# Designing a nanobody against a PadR-like regulator

The target was a PadR-like family transcriptional regulator from Heyndrickxia coagulans.

Target sequence: MLYKDIFALKVYFIQYIPEEKILPLFQDQLDQREQKLSELKSRYQLIFAQREEKMGLVADELGHYLVLTKAISREESYVDWLKKSIRFIRQKR

Starting nanobody, numbered sequentially along the chain: DVQLQASGGGSVQAGGSLRLSCVASQNIFDFDNMGWYRQVPGSQRERVALIWGDNTDYAGSVEGRFTISRDNAKNSIYLQMNNLKPEDSAVYYCRAYDGDIYWGQGTQVTVSS

Predicted structure:
């Protein structure tokens, strides 16, 4: 189903999560995002990295390129935020 | 360059025990957390156990049967696996996190009926 922000909802209500479950919750999500990012980057390498000149993309390839690069950028931001959040949580103790 | 060396896999009958070891190339206190993961062919890698500071967490399917521990003097973490079941058969991986994720090579665990 399409509730991609179930994790964000859990974080919004973090006061209801047992203290010992908070770090595992974030670590599990980071693992999922890193796996997704790796899959997207592998797809990019297979489809586009061999095309040194992106100006040669035909119309249906251009749409795929733009959507894929946006997805990669989104996952990179999510991974970065998760890493910073884990550091912050560890420092709070 | 972080290196993690997992060992201790093997074949056992259901109900048996195995102990996995993971030796790190750096002081394991430098990691925010470490853990054990497993993967069967055709499935996603799943977290089995996580250890950080004095805390541990387990997947529900192994809670009460598996115990993660560490030995700082040997730069190692362990997974004691008791009352093994055929569904525990998988390749087991050690994982460490220090702001980046590091994986060890897998060690095969096979539990026969």
């Amino acid at each position: 189903m399409l509730y991609k922000d179930i994790f964000a909802l859990k974080v919004y209500f973090i006061q209801y999560i047992p203290e010992e479950k908070i770090l595992p919750l974030f670590q599990d999500q980071l693992d999922q995002r890193e796996q997704k990012l790796s899959e997207l980057k592998s797809r990019y390498q297979l489809i586009f990295a061999q095309r040194e000149e992106k100006m040669g993309l035909v119309a249906d390839e251009l749409g795929h390129y733009l959507v894929l690069t946006k997805a990669i950028s989104r996952e990179e931001s999510y991974v970065d935020w998760l890493k910073k959040s884990i550091r912050f949580i560890r420092q709070k103790r | 360059d972080v290196q993690l060396q997992a060992s201790g896999g093997g074949s056992v009958q259901a109900g048996g025990s195995l102990r996995l070891s993971c030796v790190a190339s750096q002081n394991i206190f430098d990691f925010d957390n470490m853990g054990w993961y497993r993967q069967v062919p055709g499935s996603q890698r799943e977290r089995v156990a996580l250890i950080w500071g004095d805390n541990t967490d387990y997947a529900g399917s192994v809670e009460g049967r598996f115990t993660i521990s560490r030995d700082n003097a040997k730069n190692s973490i362990y997974l004691q696996m008791n009352n093994l079941k055929p569904e525990d058969s998988a390749v087991y991986y050690c994982r460490a996190y220090d702001g980046d994720i590091y994986w060890g090579q897998g060690t095969q665990v096979t539990v026969s009926s």

All structures and binding effects described here were predicted by a model, and none was measured.

## CDR2 and the base of CDR3

The first mutant, W52V in the nanobody's CDR2, underperformed the starting design in silico. Neither sequence had a reliable binding pose, so no contact could explain the difference.

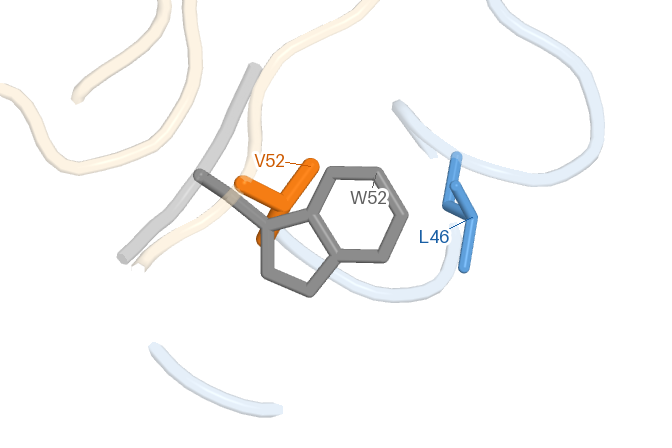
W52V near target L46, with the old binder overlaid on the new pose, the old side chain gray, the new one orange and the target blue. Only one of the repeated predictions is pictured each time, with dashes for its possible hydrogen bonds; a bond that most other predictions lack is treated as absent in the text.

R95G, in CDR3, was disfavored by the calculation too. It removed a long, positive side chain, but the placement on the target remained uncertain.

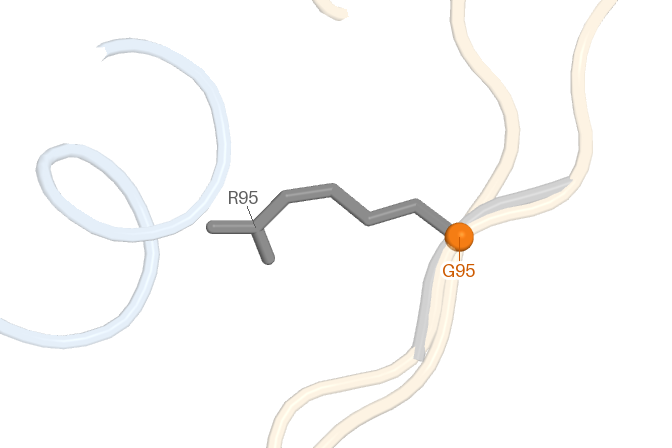
R95G with the old binder overlaid on the new pose and no target residue close enough to draw.

With G53D in CDR2, predicted affinity was higher. The model now placed the nanobody with some confidence, and the new aspartate formed a salt bridge with target R90. Glycine has no side chain to offer an arginine, so this charge pair may have helped settle the pose. The mutant became the template, the best design so far and the basis for further edits.

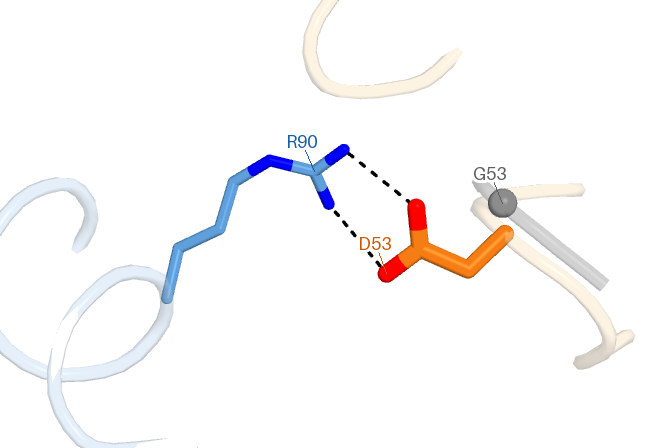
G53D beside target R90.

W52R was strongly disfavored against this template. The tryptophan had rested on the target's L23 and P24, nonpolar side chains well suited to a broad aromatic ring. With a flexible, charged arginine there, no dependable pose remained.

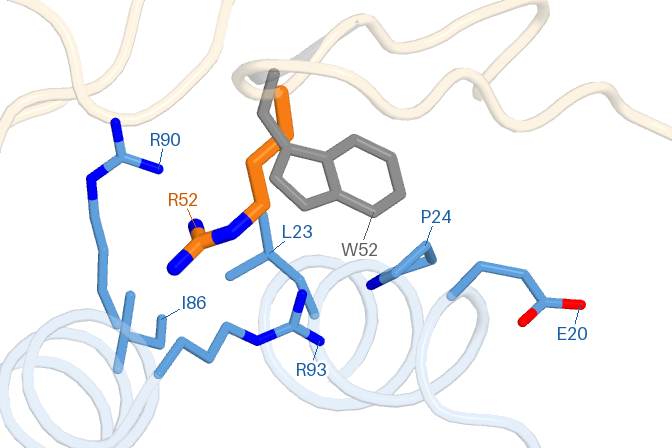
W52R overlaid on the template's pose, near target L23, P24 and R90.

The more conservative W52Y also gave a much lower predicted affinity. Tyrosine kept an aromatic ring, yet the pose became uncertain, suggesting that the target's L23 and P24 needed the size or shape of tryptophan's double ring.

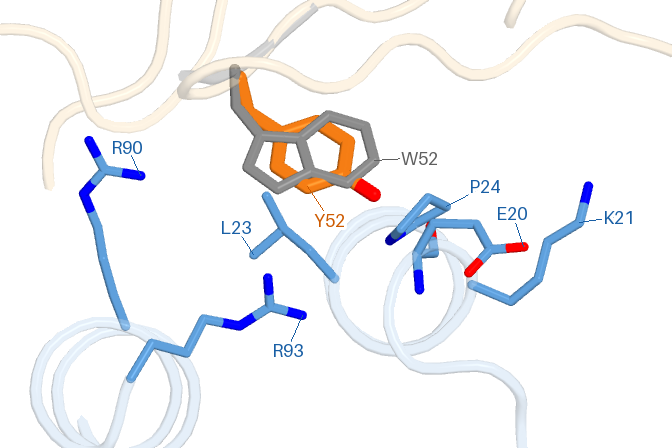
W52Y overlaid on the template's pose, near target E20, L23 and P24.

R95G, tried again with D53 present, underperformed by a wide margin. In the template, R95 hydrogen-bonded to target Q27 and made a salt bridge with target D31. Glycine could do neither, and its flexibility may also have loosened the loop. The model no longer settled on a pose.

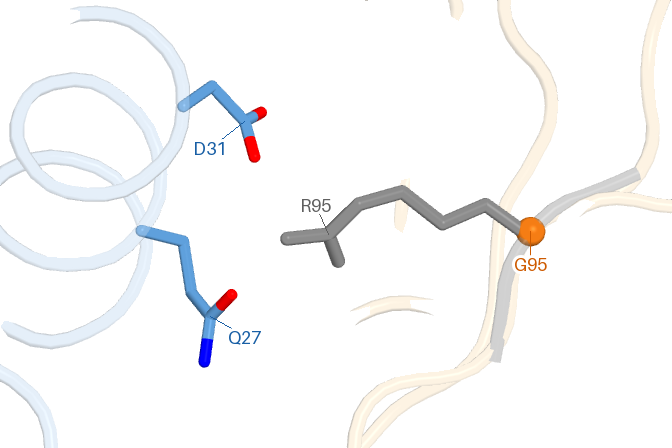
R95G overlaid on the template's pose, near target Q27 and D31.

The calculation disfavored L50F in CDR2. Leucine had packed against target P24, while phenylalanine reached L23 and Q27 as well. Meanwhile, target Q27 lost its hydrogen bond to the nanobody's R95 and gained one to N33. The ring touched more of the target without benefit, perhaps because its bulk disturbed the fit nearby.

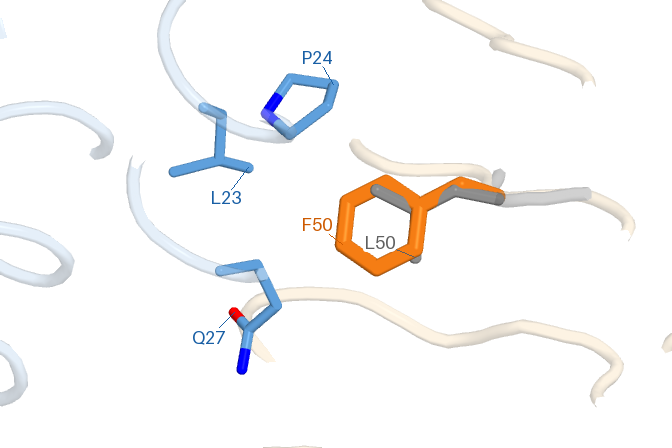
L50F beside target L23, P24 and Q27.

## The loops facing target K83 and R90

Predicted affinity was far lower for D100W in CDR3. The aspartate had formed a salt bridge with target K83, and the mutant could not be placed reliably. Either the missing charge or the added bulk could have been responsible.

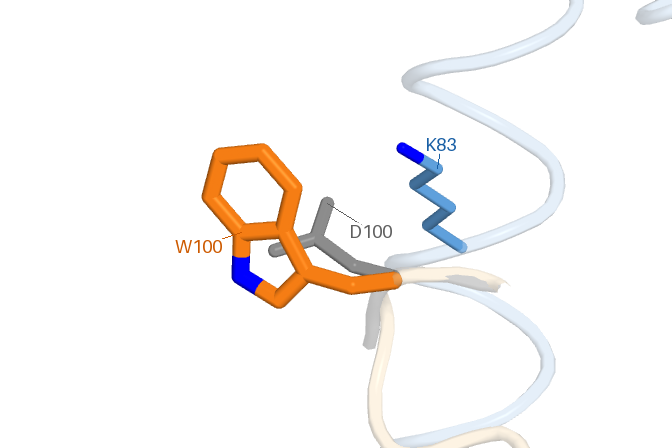
D100W overlaid on the template's pose, near target K83.

Next door, G99A underperformed in silico. The glycine had only grazed target K83, so little direct contact was at stake, yet the pose became uncertain. The contacts did not explain this.

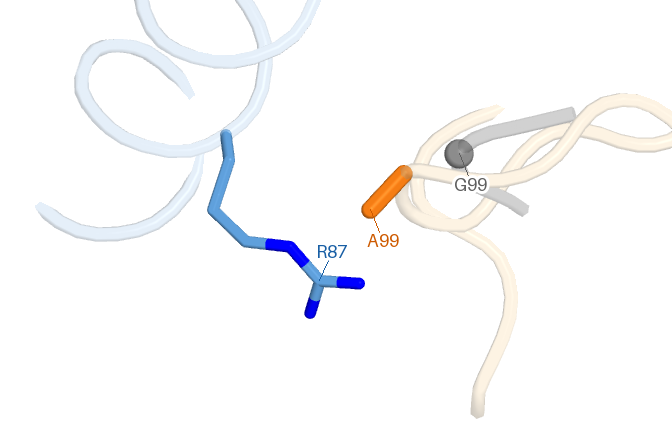
G99A near target R87.

D32V, in CDR1, was heavily disfavored. D32 had lain against target R90, holding it with both a salt bridge and a backbone hydrogen bond. Valine offered no charge to pair with the arginine, and no convincing pose emerged.

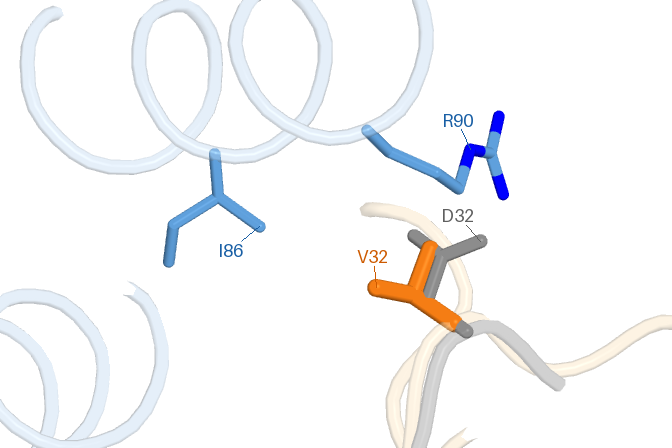
D32V near target I86 and R90.

Back in CDR3, G99I lowered predicted affinity. As with alanine, glycine's light touch on target K83 gave way to an unreliable pose. A nonpolar side chain was plausibly a poor match for the positive surface around the target's K83 and R87.

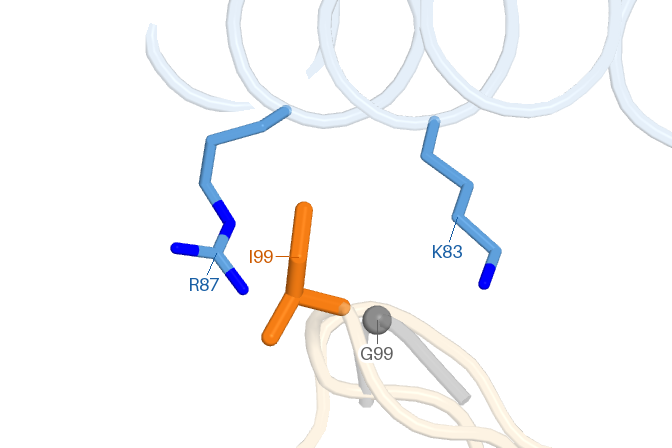
G99I near target K83 and R87.

D32L fell far below the template in silico, again without a trustworthy pose. Leucine is close to aspartate in shape but uncharged. Together with the valine result, this suggested that the nanobody needed the acidic group facing target R90.

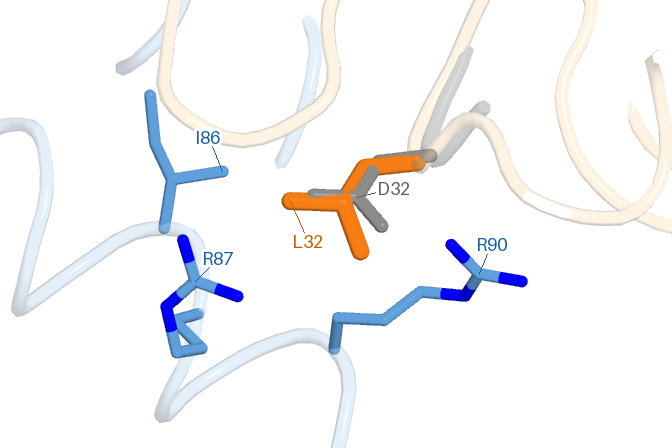
D32L near target I86, R87 and R90.

## Around target residues 20 to 34

For W52D, predicted affinity dropped sharply. A short, charged aspartate could hardly replace tryptophan's packing on the target's L23 and P24, and the pose dissolved. Every replacement tried here had underperformed, pointing to a need for the large ring itself.

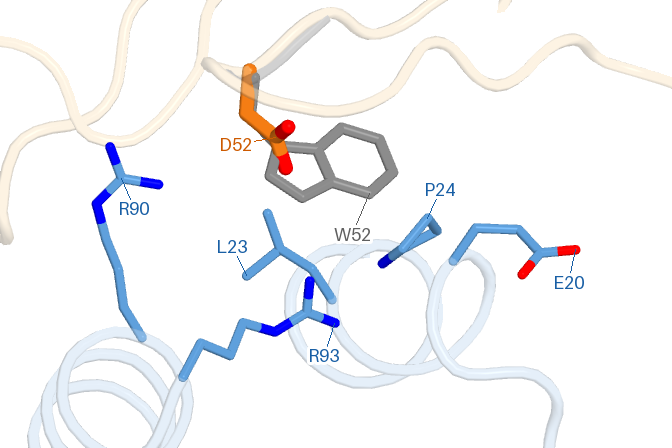
W52D overlaid on the template's pose, near target E20, L23 and P24.

I101Y, in CDR3, outperformed the template in silico. Isoleucine had packed against the target's L30 and E34. Tyrosine kept that packing and added hydrogen bonds to target Q27 and D31, including the backbone of D31. A ring tipped with a hydroxyl seemed to suit this partly nonpolar, partly polar patch.

Other contacts shifted too. The nanobody's N33 gained a hydrogen bond to target Q27, while R95 lost its bonds to target Q27 and D31, and D100 lost its salt bridge with target K83. Those pairings were evidently dispensable with tyrosine present. The template now carried G53D and I101Y.

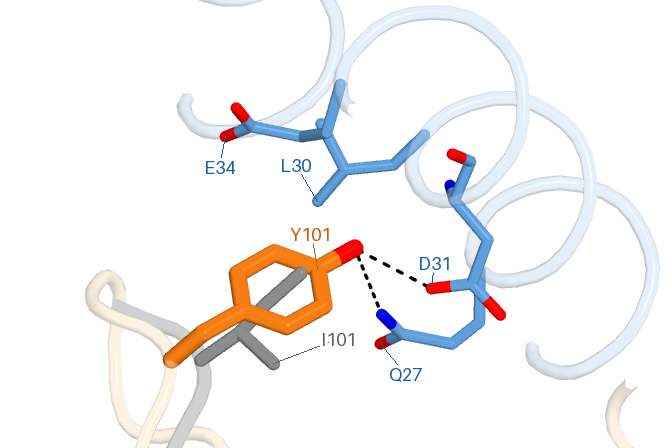
I101Y beside target Q27, L30, D31 and E34.

N55W in CDR2 was strongly disfavored by the calculation. Asparagine had just brushed target E20, whereas tryptophan packed against it. The contacts gave no clear reason for so large a drop, though covering a charged glutamate with a mostly nonpolar ring can be costly.

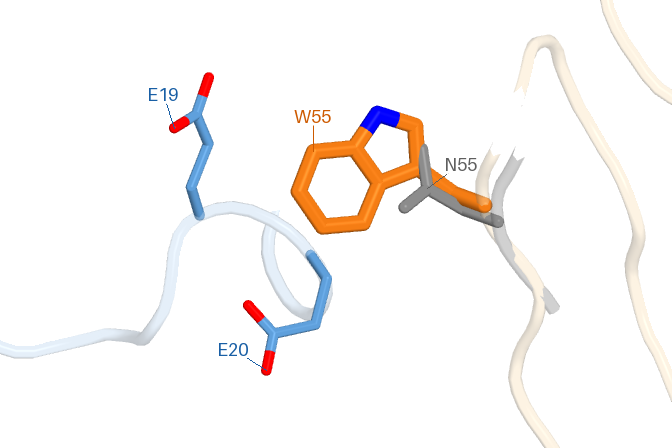
N55W beside target E19 and E20.

## CDR3 and its surroundings

G99D was favored by the calculation. In this template, G99 made a backbone hydrogen bond to target K83. Aspartate preserved it and added a salt bridge with target R87, while the nanobody's Y97 gained packing on target I86 and Y101 on target D31. Alanine and isoleucine had underperformed here, albeit on an earlier template, so the gain probably came from matching the target's positive charge. G99D joined the template.

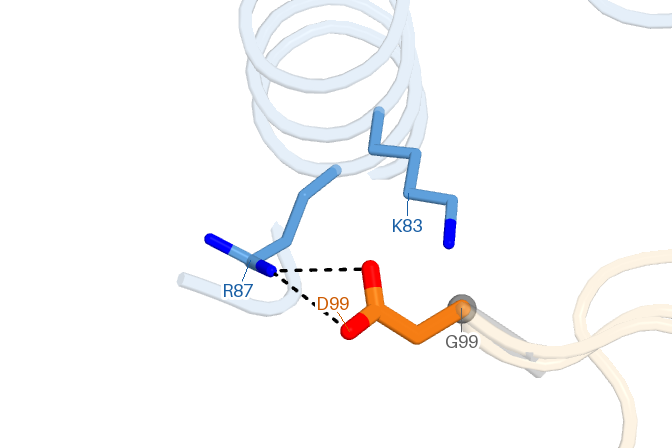
G99D beside target K83 and R87.

D99S then lowered predicted affinity. Serine retained the backbone bond to target K83, but made a hydrogen bond to R87 in place of the salt bridge. The nanobody's Y97 also lost its packing on target Q27. A neutral polar group was apparently only a partial substitute for the charge.

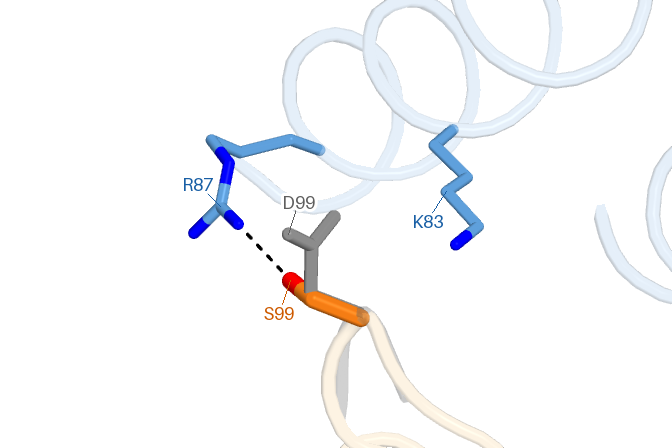
D99S beside target K83 and R87.

Y97D underperformed badly in silico. The tyrosine had spanned the target's Q27, L30 and I86, and aspartate traded that packing for a salt bridge with K83. New bonds appeared elsewhere, from the nanobody's F31, D32 and Y37 to the target's R90, R87 and Q27, respectively. However, Y101 lost its packing on target L30 and its hydrogen bonds to Q27 and the D31 backbone. The added polar contacts apparently could not make up for removing one ring and unsettling the other.

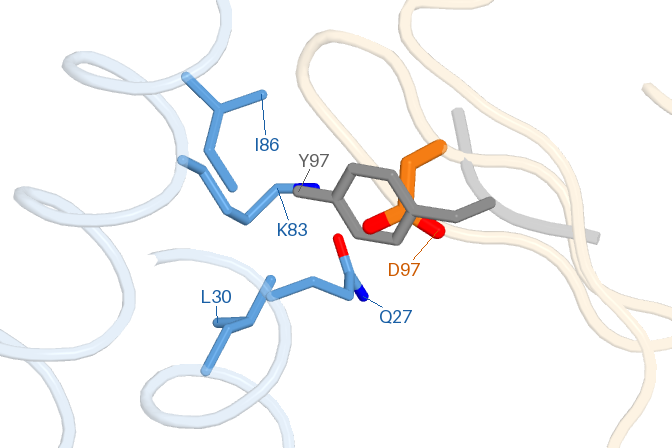
Y97D beside target Q27, L30, K83 and I86.

With L50I in neighboring CDR2, predicted affinity was essentially unchanged. Isoleucine packed against the target's P24 and Q27 just as leucine did, consistent with a site that accepts either medium-sized aliphatic side chain. The template kept leucine.

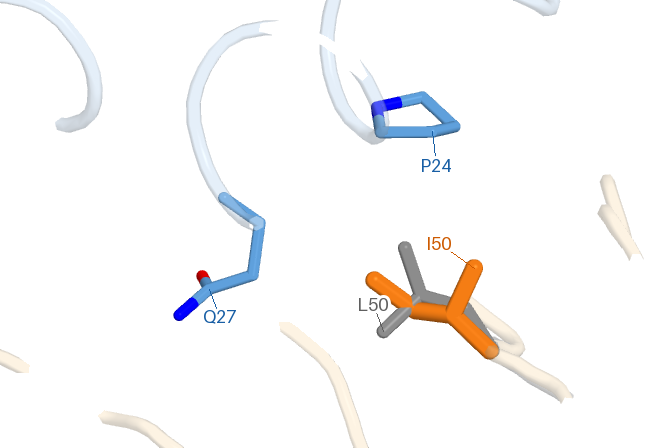
L50I beside target P24 and Q27.

## What this target wants from a binder

The best design combined G53D, I101Y and G99D. Its predicted affinity was far higher than that of the starting nanobody, although confidence in the modelled interface was only moderate.

Best design: DVQLQASGGGSVQAGGSLRLSCVASQNIFDFDNMGWYRQVPGSQRERVALIWDDNTDYAGSVEGRFTISRDNAKNSIYLQMNNLKPEDSAVYYCRAYDDDYYWGQGTQVTVSS

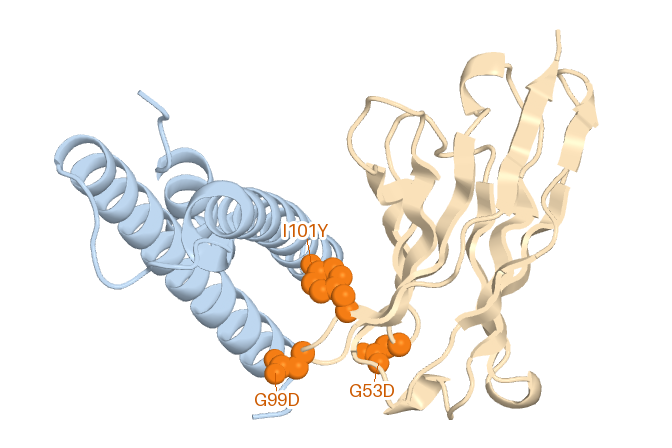
The final complex, with the target pale blue, the nanobody pale orange and the side chains changed from the start shown as orange spheres.

The predictions favored acidic side chains opposite the target's helical stretch of K83, R87 and R90. The nanobody's D53 and D99 formed salt bridges with target R90 and R87, respectively. Position 32 also preferred aspartate to nonpolar residues, though in the best design it kept only a backbone hydrogen bond to R90.

Against the target's nonpolar patches, the calculation favored aromatic rings: W52 on target L23 and P24, Y97 across target Q27, L30 and I86, and Y101 on target L30 and E34, with hydrogen bonds to Q27 and D31. Leucine or isoleucine served at nanobody position 50, and arginine was preferred to glycine at 95. The nanobody's N33, Y37, Q44, R47 and D57 also contacted the target but were never varied.

The edits to avoid, by these predictions, were nonpolar side chains at nanobody positions 32 and 99, replacements for the rings at 52 and 97, and bulky aromatics at 50, 55 and 100. Both charge and bulk were favored only where they matched the target surface opposite them.